# Fitting a helical minibinder to a YchJ family protein

A protein surface made of loops and strands presents backbone amides, charged side chains and nonpolar patches close together. A partner must cover the nonpolar parts while replacing the water it strips from the polar ones. Here a 63-residue helical minibinder faced that problem on a YchJ family protein from Actinomycetes. Every structure and outcome below was computed, with a model's assessment of the interface standing in for an assay.

Target sequence: MTTASTAEELMRSRYSAFVRHDAAYLQKTWSRTTRPARIDFPSRIWTGLEILGTTGGTAFHTEGTVEFNAHYTTGIQHENSTFTRESGEWVYVAAL

Starting binder: DRELVKKGLKLWEKDGEELFKILKKFSRNKQLYFYNVAQQIYLSSGQEKLFQRFREDFKKELN

The predicted pose of the binder on its target:
């Protein structure tokens, strides 16, 4: 499994994992300090991902955010997700 | 995922000031853990409106 070099790459891969219901990947890429014990999948059919903006999150940063709209058949889920590095790897923290 | 988070969310629904009084004593990581679990609880049960209200309160009280 290839390690993401940017927060945006990680976020895109996590979106794909939500589409596939890949709980193991989501757990692996979630900050160990904020990660739930189990991953719940809402009964939504995801139809697309739209990146709205980013801060930080490049190869030379230790923190970053990715703002996005995740489209589903009956609506849109808007998030501004935060990312950090743990042991040199990008991980998801929370979507405020 | 946790019964404790569920109890905390019921407290917030009844008296939100009390929940945030408790959460302010937690480290940032524990606050975000609570938030992540709350998101899963509300979204997996279709309670999107409740989650949006909790998210707004969380941002206001703990950001």
């Amino acid at each position: 499994m290839t390690t993401a070099s940017t927060a945006e790459e990680l976020m895109r891969s996590r979106y794909s994992a939500f589409v596939r219901h890949d709980a193991a990947y989501l757990q692996k890429t979630w900050s160990r300090t904020t990660r739930p014990a189990r991953i719940d999948f809402p009964s939504r059919i995801w139809t697309g991902l739209e990146i709205l903006g980013t801060t930080g999150g490049t190869a030379f940063h230790t923190e970053g955010t990715v703002e996005f709209n995740a489209h589903y058949t009956t609506g849109i889920q808007h998030e501004n997700s935060t990312f950090t590095r743990e042991s040199g790897e990008w991980v998801y923290v929370a979507a405020l | 995922d946790r019964e404790l988070v569920k109890k905390g969310l019921k407290l917030w629904e009844k008296d939100g000031e009390e929940l945030f009084k408790i959460l302010k004593k937690f480290s940032r990581n524990k606050q975000l853990y609570f938030y992540n679990v709350a998101q899963q609880i509300y979204l997996s049960s279709g309670q999107e409106k409740l989650f949006q209200r909790f998210r707004e309160d969380f941002k206001k009280e703990l950001n």

The binder met the target with its third and fourth helices. Each mutant was made from and compared with the current lead, initially the starting binder. All edits were in the binder.

## Glutamate 48 to glutamine

Changing glutamate 48 to glutamine, in helix 4, left predicted binding about the same. Glu48 had formed a salt bridge with target Arg44 and a hydrogen bond with target Tyr72. The neutral amide hydrogen-bonded to both, suggesting that a charge was dispensable here. The edit was not kept.

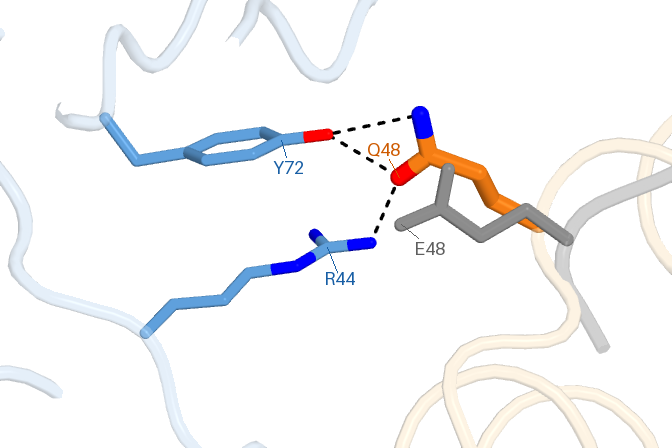
Glutamate 48 to glutamine beside target Arg44 and Tyr72, with the old side chain gray, the new one orange and target residues blue. Throughout, dashed lines are the polar contacts of just the one model drawn; the description keeps to bonds found in a majority of the models.

## Leucine 32 to tryptophan and valine 37 to alanine

Leucine 32 to tryptophan with valine 37 to alanine gave a predicted loss. These helix 3 residues had rested against target Thr34 and Pro36, respectively. The mutant could not be placed reliably, so crowding by the indole and lost cover over the proline both remained possible causes.

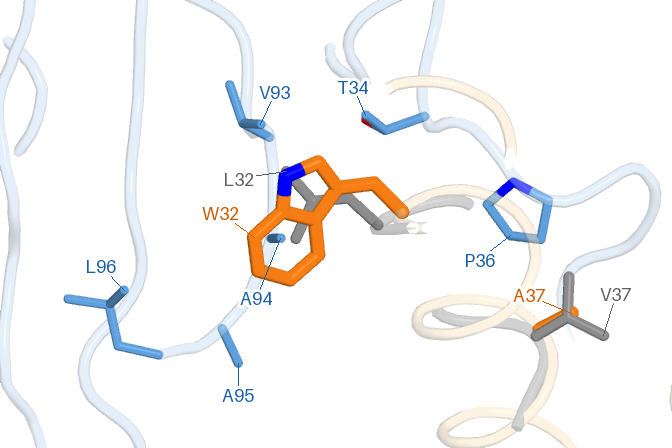
Leucine 32 to tryptophan and valine 37 to alanine, near target Thr34, Pro36 and Leu96.

## Leucine 32 to glutamine and tyrosine 35 to alanine

Pairing leucine 32 to glutamine with tyrosine 35 to alanine also brought a predicted loss. Tyr35, in helix 3, had lain against target Ala95 and Leu96 and hydrogen-bonded to the backbone of the former. Alanine lacks both ring and hydroxyl, while glutamine made position 32 polar. No dependable complex emerged, and the effects could not be separated.

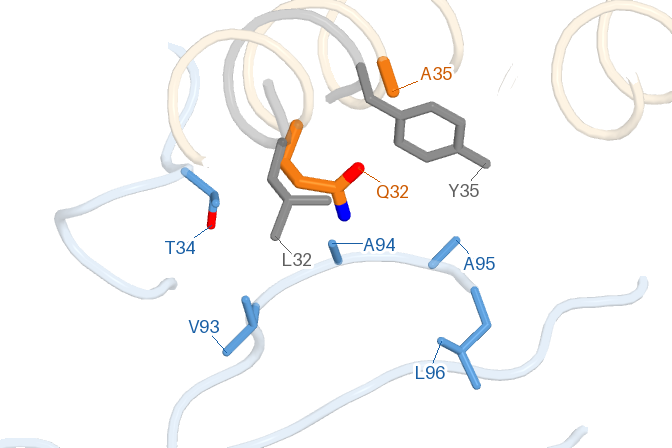
Leucine 32 to glutamine and tyrosine 35 to alanine, near target Thr34, Ala95 and Leu96.

## Leucine 32 to phenylalanine

Leucine 32 to phenylalanine was enough by itself for a predicted loss. The binding mode became uncertain. Since both side chains are hydrophobic, leucine's size and shape probably mattered beside target Thr34.

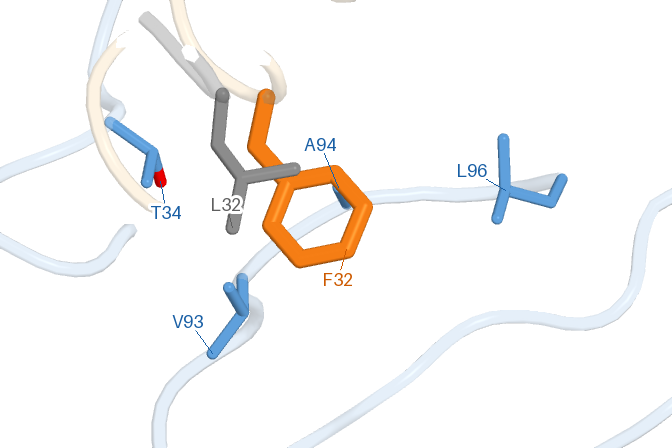
Leucine 32 to phenylalanine, near target Thr34, Val93, Ala94 and Leu96.

## Asparagine 36 to aspartate

A predicted loss followed asparagine 36 to aspartate. From helix 3, Asn36 had nestled among target Trp30, Pro36 and Ala94, hydrogen-bonding to the target's Thr34 side chain and the backbone of Thr34 and Val93. Aspartate has nearly the same shape but carries a charge and lacks the amide donor. Either difference could explain why the mutant found no convincing position.

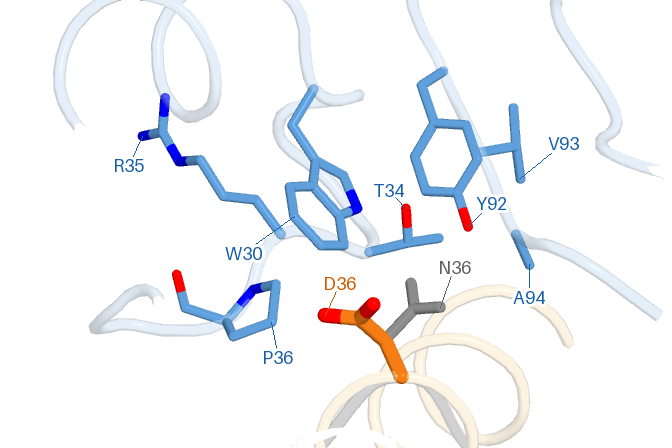
Asparagine 36 to aspartate, laid onto the earlier design's pose among target Trp30, Thr34, Pro36 and Val93.

## Serine 44 to glycine and lysine 59 to serine

Together, serine 44 to glycine and lysine 59 to serine produced a predicted loss. Ser44 in helix 3 had touched target Asp40, and Lys59 in helix 4 had leaned on target Leu96. Both edits removed contact surface, and glycine can loosen a helix. The placement was too uncertain to show what had failed.

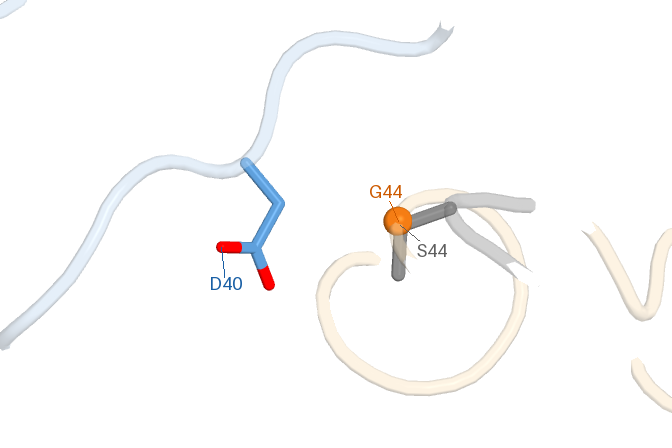
Serine 44 to glycine, beside target Asp40.

## Aspartate 1 to glycine and glutamate 48 to aspartate

Aspartate 1 to glycine with glutamate 48 to aspartate gave a predicted gain. Position 1, at the chain's tip, had no consistent target contact in either form. The shorter Asp48 kept the salt bridge to target Arg44 but gave up the bond to target Tyr72, while binder Gln40 lost touch with target Ile39. These contacts did not explain the improvement. Both edits entered the current lead.

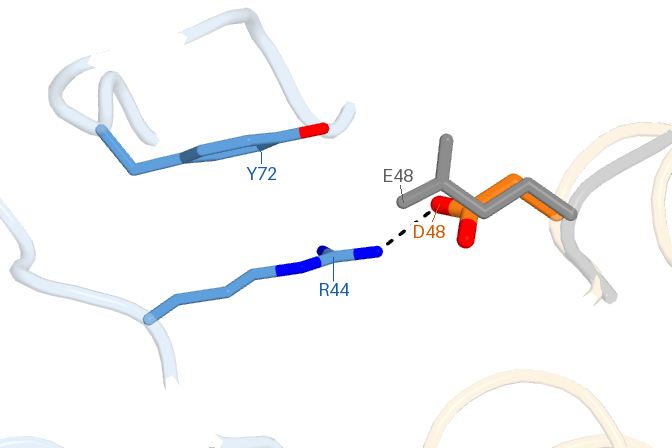
Glutamate 48 to aspartate, beside target Arg44 and Tyr72.

## Serine 27 to proline

Serine 27 to proline yielded a predicted gain and was carried forward. Neither residue engaged the target steadily, and binder Asn36 actually lost its bond to the side chain of target Thr34. Proline restricts backbone rotation and may have steadied the loop before helix 3, though the contacts offered no explanation.

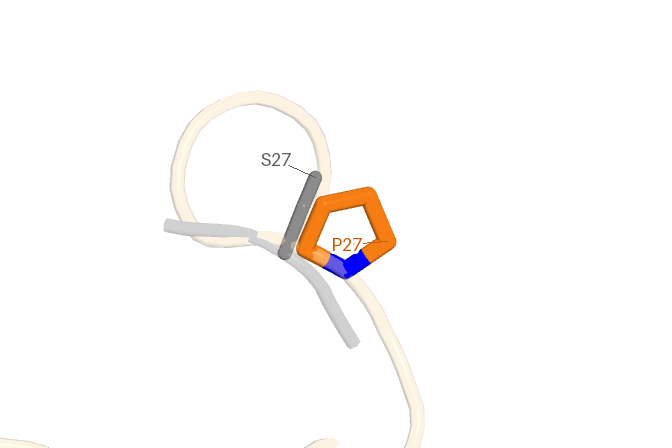
Serine 27 to proline, with no target residue close enough to be drawn.

## Tyrosine 33 to isoleucine and leucine 43 to tyrosine

With tyrosine 33 to isoleucine and leucine 43 to tyrosine, both in helix 3, came a large predicted gain. Tyr33 had contacted target Thr34 and Arg35, whereas the compact isoleucine sat against target Thr33 and Thr34. Leu43 had only grazed target Pro42, Arg44 and Gln77. Tyrosine lay against that glutamine and hydrogen-bonded to target Glu79, as suits a ring with a polar tip.

Elsewhere, binder Tyr35 reached target Ala94, binder Ser44 exchanged simple contact with target Asp40 for a hydrogen bond, and binder Arg55 lost its bond to the backbone of target Leu96. The pair joined the current lead, with neither edit's share established.

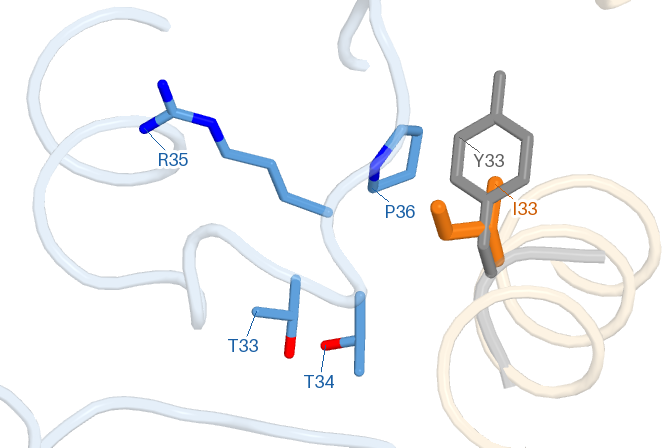
Tyrosine 33 to isoleucine, beside target Thr33, Thr34, Arg35 and Pro36.

## Phenylalanine 58 to methionine

Phenylalanine 58 to methionine, in helix 4, caused a large predicted loss. The ring had pressed against target Leu96, which methionine scarcely reached, and binder Lys59 lost a hydrogen bond to that leucine's backbone. A broad, rigid face apparently held this end of the site better than a flexible chain.

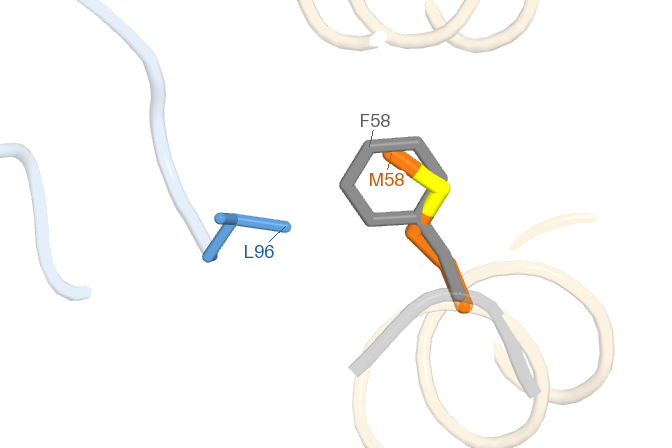
Phenylalanine 58 to methionine, beside target Leu96.

## Arginine 2 to asparagine and asparagine 36 to valine

The mutant combining arginine 2 to asparagine and asparagine 36 to valine showed a large predicted loss. Arg2, in helix 1, had formed a salt bridge with target Asp40, despite lying near the like-charged target Arg38. The edits removed that charge and the amide that bonded to the target backbone, and no reliable arrangement was found.

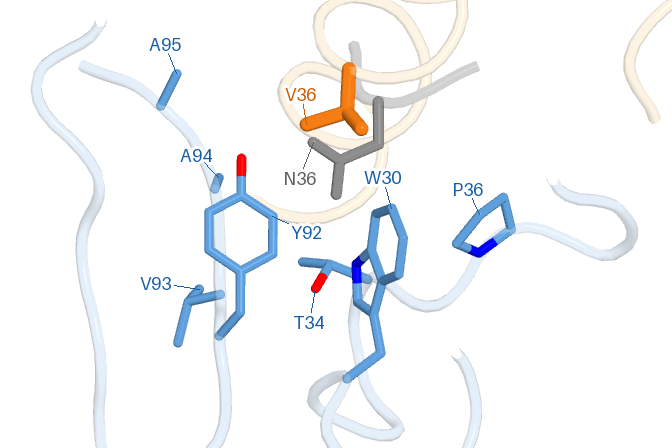
Asparagine 36 to valine, among target Trp30, Thr34, Pro36, Val93 and Ala94.

## Tyrosine 43 to phenylalanine

For tyrosine 43 to phenylalanine, the result was a predicted loss. The ring still met target Gln77, but the hydrogen bond to target Glu79 was gone. Because only the hydroxyl had been removed, that bond probably contributed to tyrosine's value here.

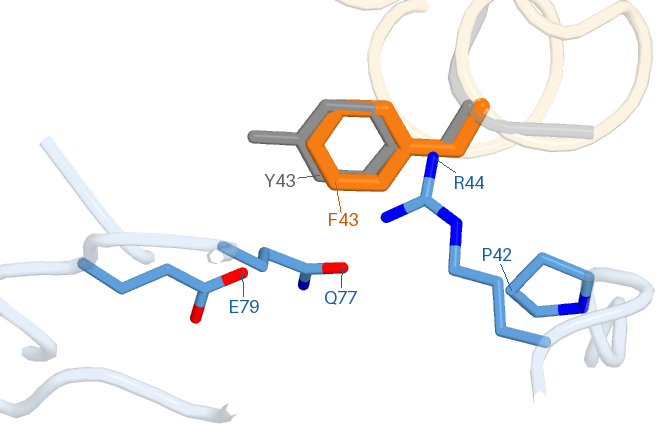
Tyrosine 43 to phenylalanine, near target Pro42, Arg44, Gln77 and Glu79.

## Asparagine 36 to valine

On its own, asparagine 36 to valine gave a large predicted loss. The complex was again poorly defined, so this edit could do the damage with Arg2 intact. Valine's side chain cannot hydrogen-bond to the backbone of target Thr34 or Val93. Like aspartate, it lacks a donor, which suggested that the neutral amide was the essential feature.

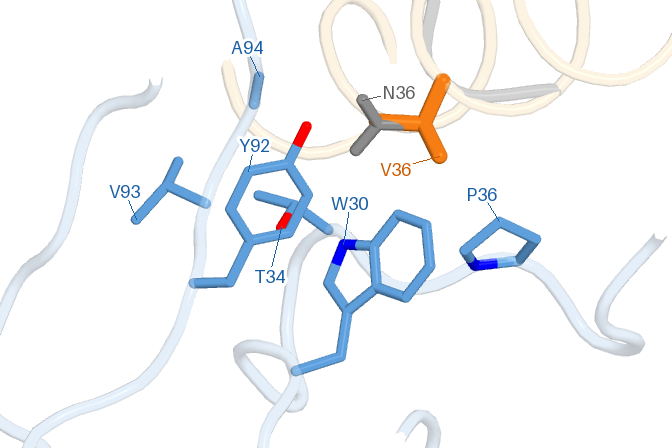
Asparagine 36 to valine, laid onto the earlier design's pose near target Trp30, Thr34 and Val93.

## Asparagine 29 to glutamine and leucine 32 to phenylalanine

Asparagine 29 to glutamine plus leucine 32 to phenylalanine led to a large predicted loss. Asn29, early in helix 3, had touched target Thr33, and Leu32 now bridged target Thr34 and Leu96. The mutant's orientation was unresolved. Phenylalanine had already been unfavorable alone, so little could be inferred about glutamine.

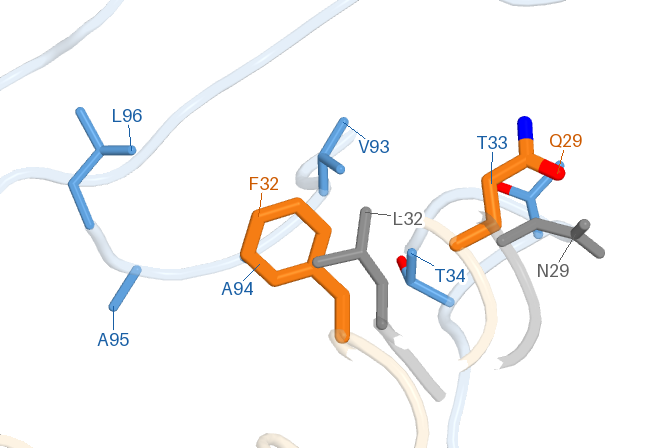
Asparagine 29 to glutamine and leucine 32 to phenylalanine, near target Thr33, Thr34 and Leu96.

## Leucine 32 to tyrosine

Leucine 32 to tyrosine registered a large predicted loss. No trustworthy model of the complex resulted. As with phenylalanine, a rigid ring probably fitted poorly between target Thr34 and Leu96, and a hydroxyl offered no rescue.

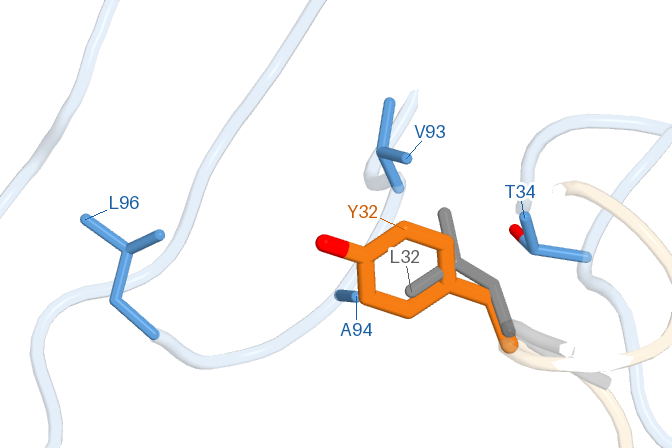
Leucine 32 to tyrosine, near target Thr34, Val93, Ala94 and Leu96.

## Phenylalanine 26 to methionine and isoleucine 33 to phenylalanine

A large predicted loss accompanied phenylalanine 26 to methionine with isoleucine 33 to phenylalanine. Loop position 26 made no lasting target contact either way. Phe33 left target Thr33, kept Thr34 and reached the target's Arg35 and Pro36, while binder Ser44 lost its bond to target Asp40. The ring may have shifted the helix, but an effect of methionine on the binder's fold could not be excluded.

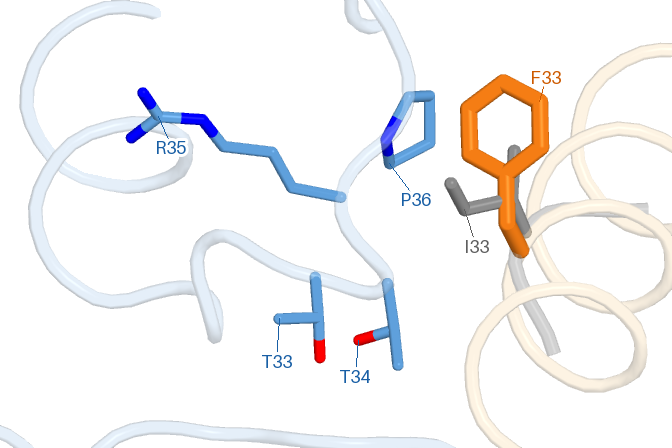
Isoleucine 33 to phenylalanine, beside target Thr33, Thr34, Arg35 and Pro36.

## Valine 37 to methionine

Valine 37 to methionine resulted in a large predicted loss. Methionine still touched target Pro36, but binder Asn36 and Gln40 no longer did. Gln40 regained target Ile39, and binder Ser44 lost its bond to target Asp40. The longer side chain seemed to keep its own contact by displacing its neighbors.

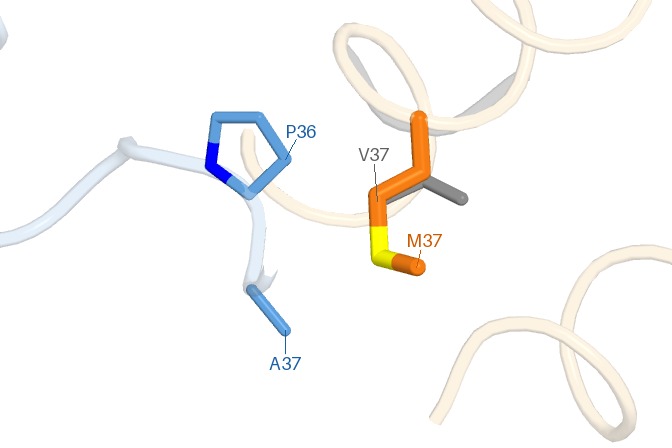
Valine 37 to methionine, beside target Pro36 and Ala37.

## The final design

The best design carried Gly1, Pro27, Ile33, Tyr43 and Asp48. It represented a large predicted gain over the start, with a confidently modelled interface.

Final binder: GRELVKKGLKLWEKDGEELFKILKKFPRNKQLIFYNVAQQIYYSSGQDKLFQRFREDFKKELN

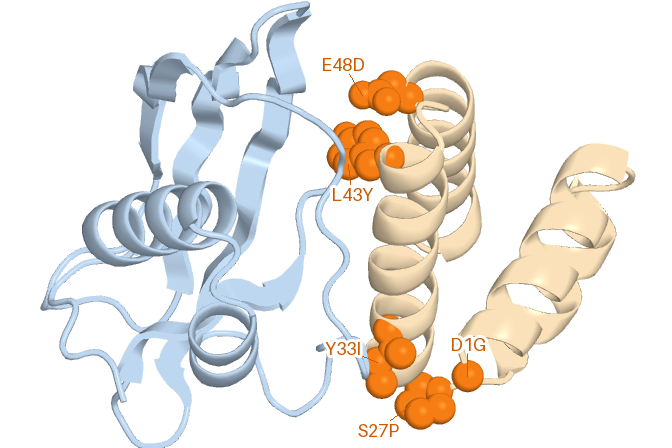
The whole final complex, with the target pale blue, the binder pale orange and side chains that differ from the start as orange spheres.

## What this target wants from a binder

The predictions favor an interface carried by helix 3, with a neutral amide, Asn36, bonded to the backbone of target Thr34 and Val93. Around it they favor modest aliphatic side chains: Leu32 between target Thr34 and Leu96, Val37 against target Pro36 and, less certainly, Ile33 beside target Thr33.

Rings are favored at position 43, where tyrosine can bond to target Glu79, and in helix 4, where Phe58 covers target Leu96. Binder Tyr35, Gln39, Gln40, Ser44 and Lys59 supply further hydrogen bonds, though none was tested alone. Position 48 accepted an acid or an amide facing target Arg44, and proline was favored in the loop at 27.

The predictions argue against rings at 32, aspartate or valine at 36, methionine at 37 or 58, and removal of the hydroxyl at 43.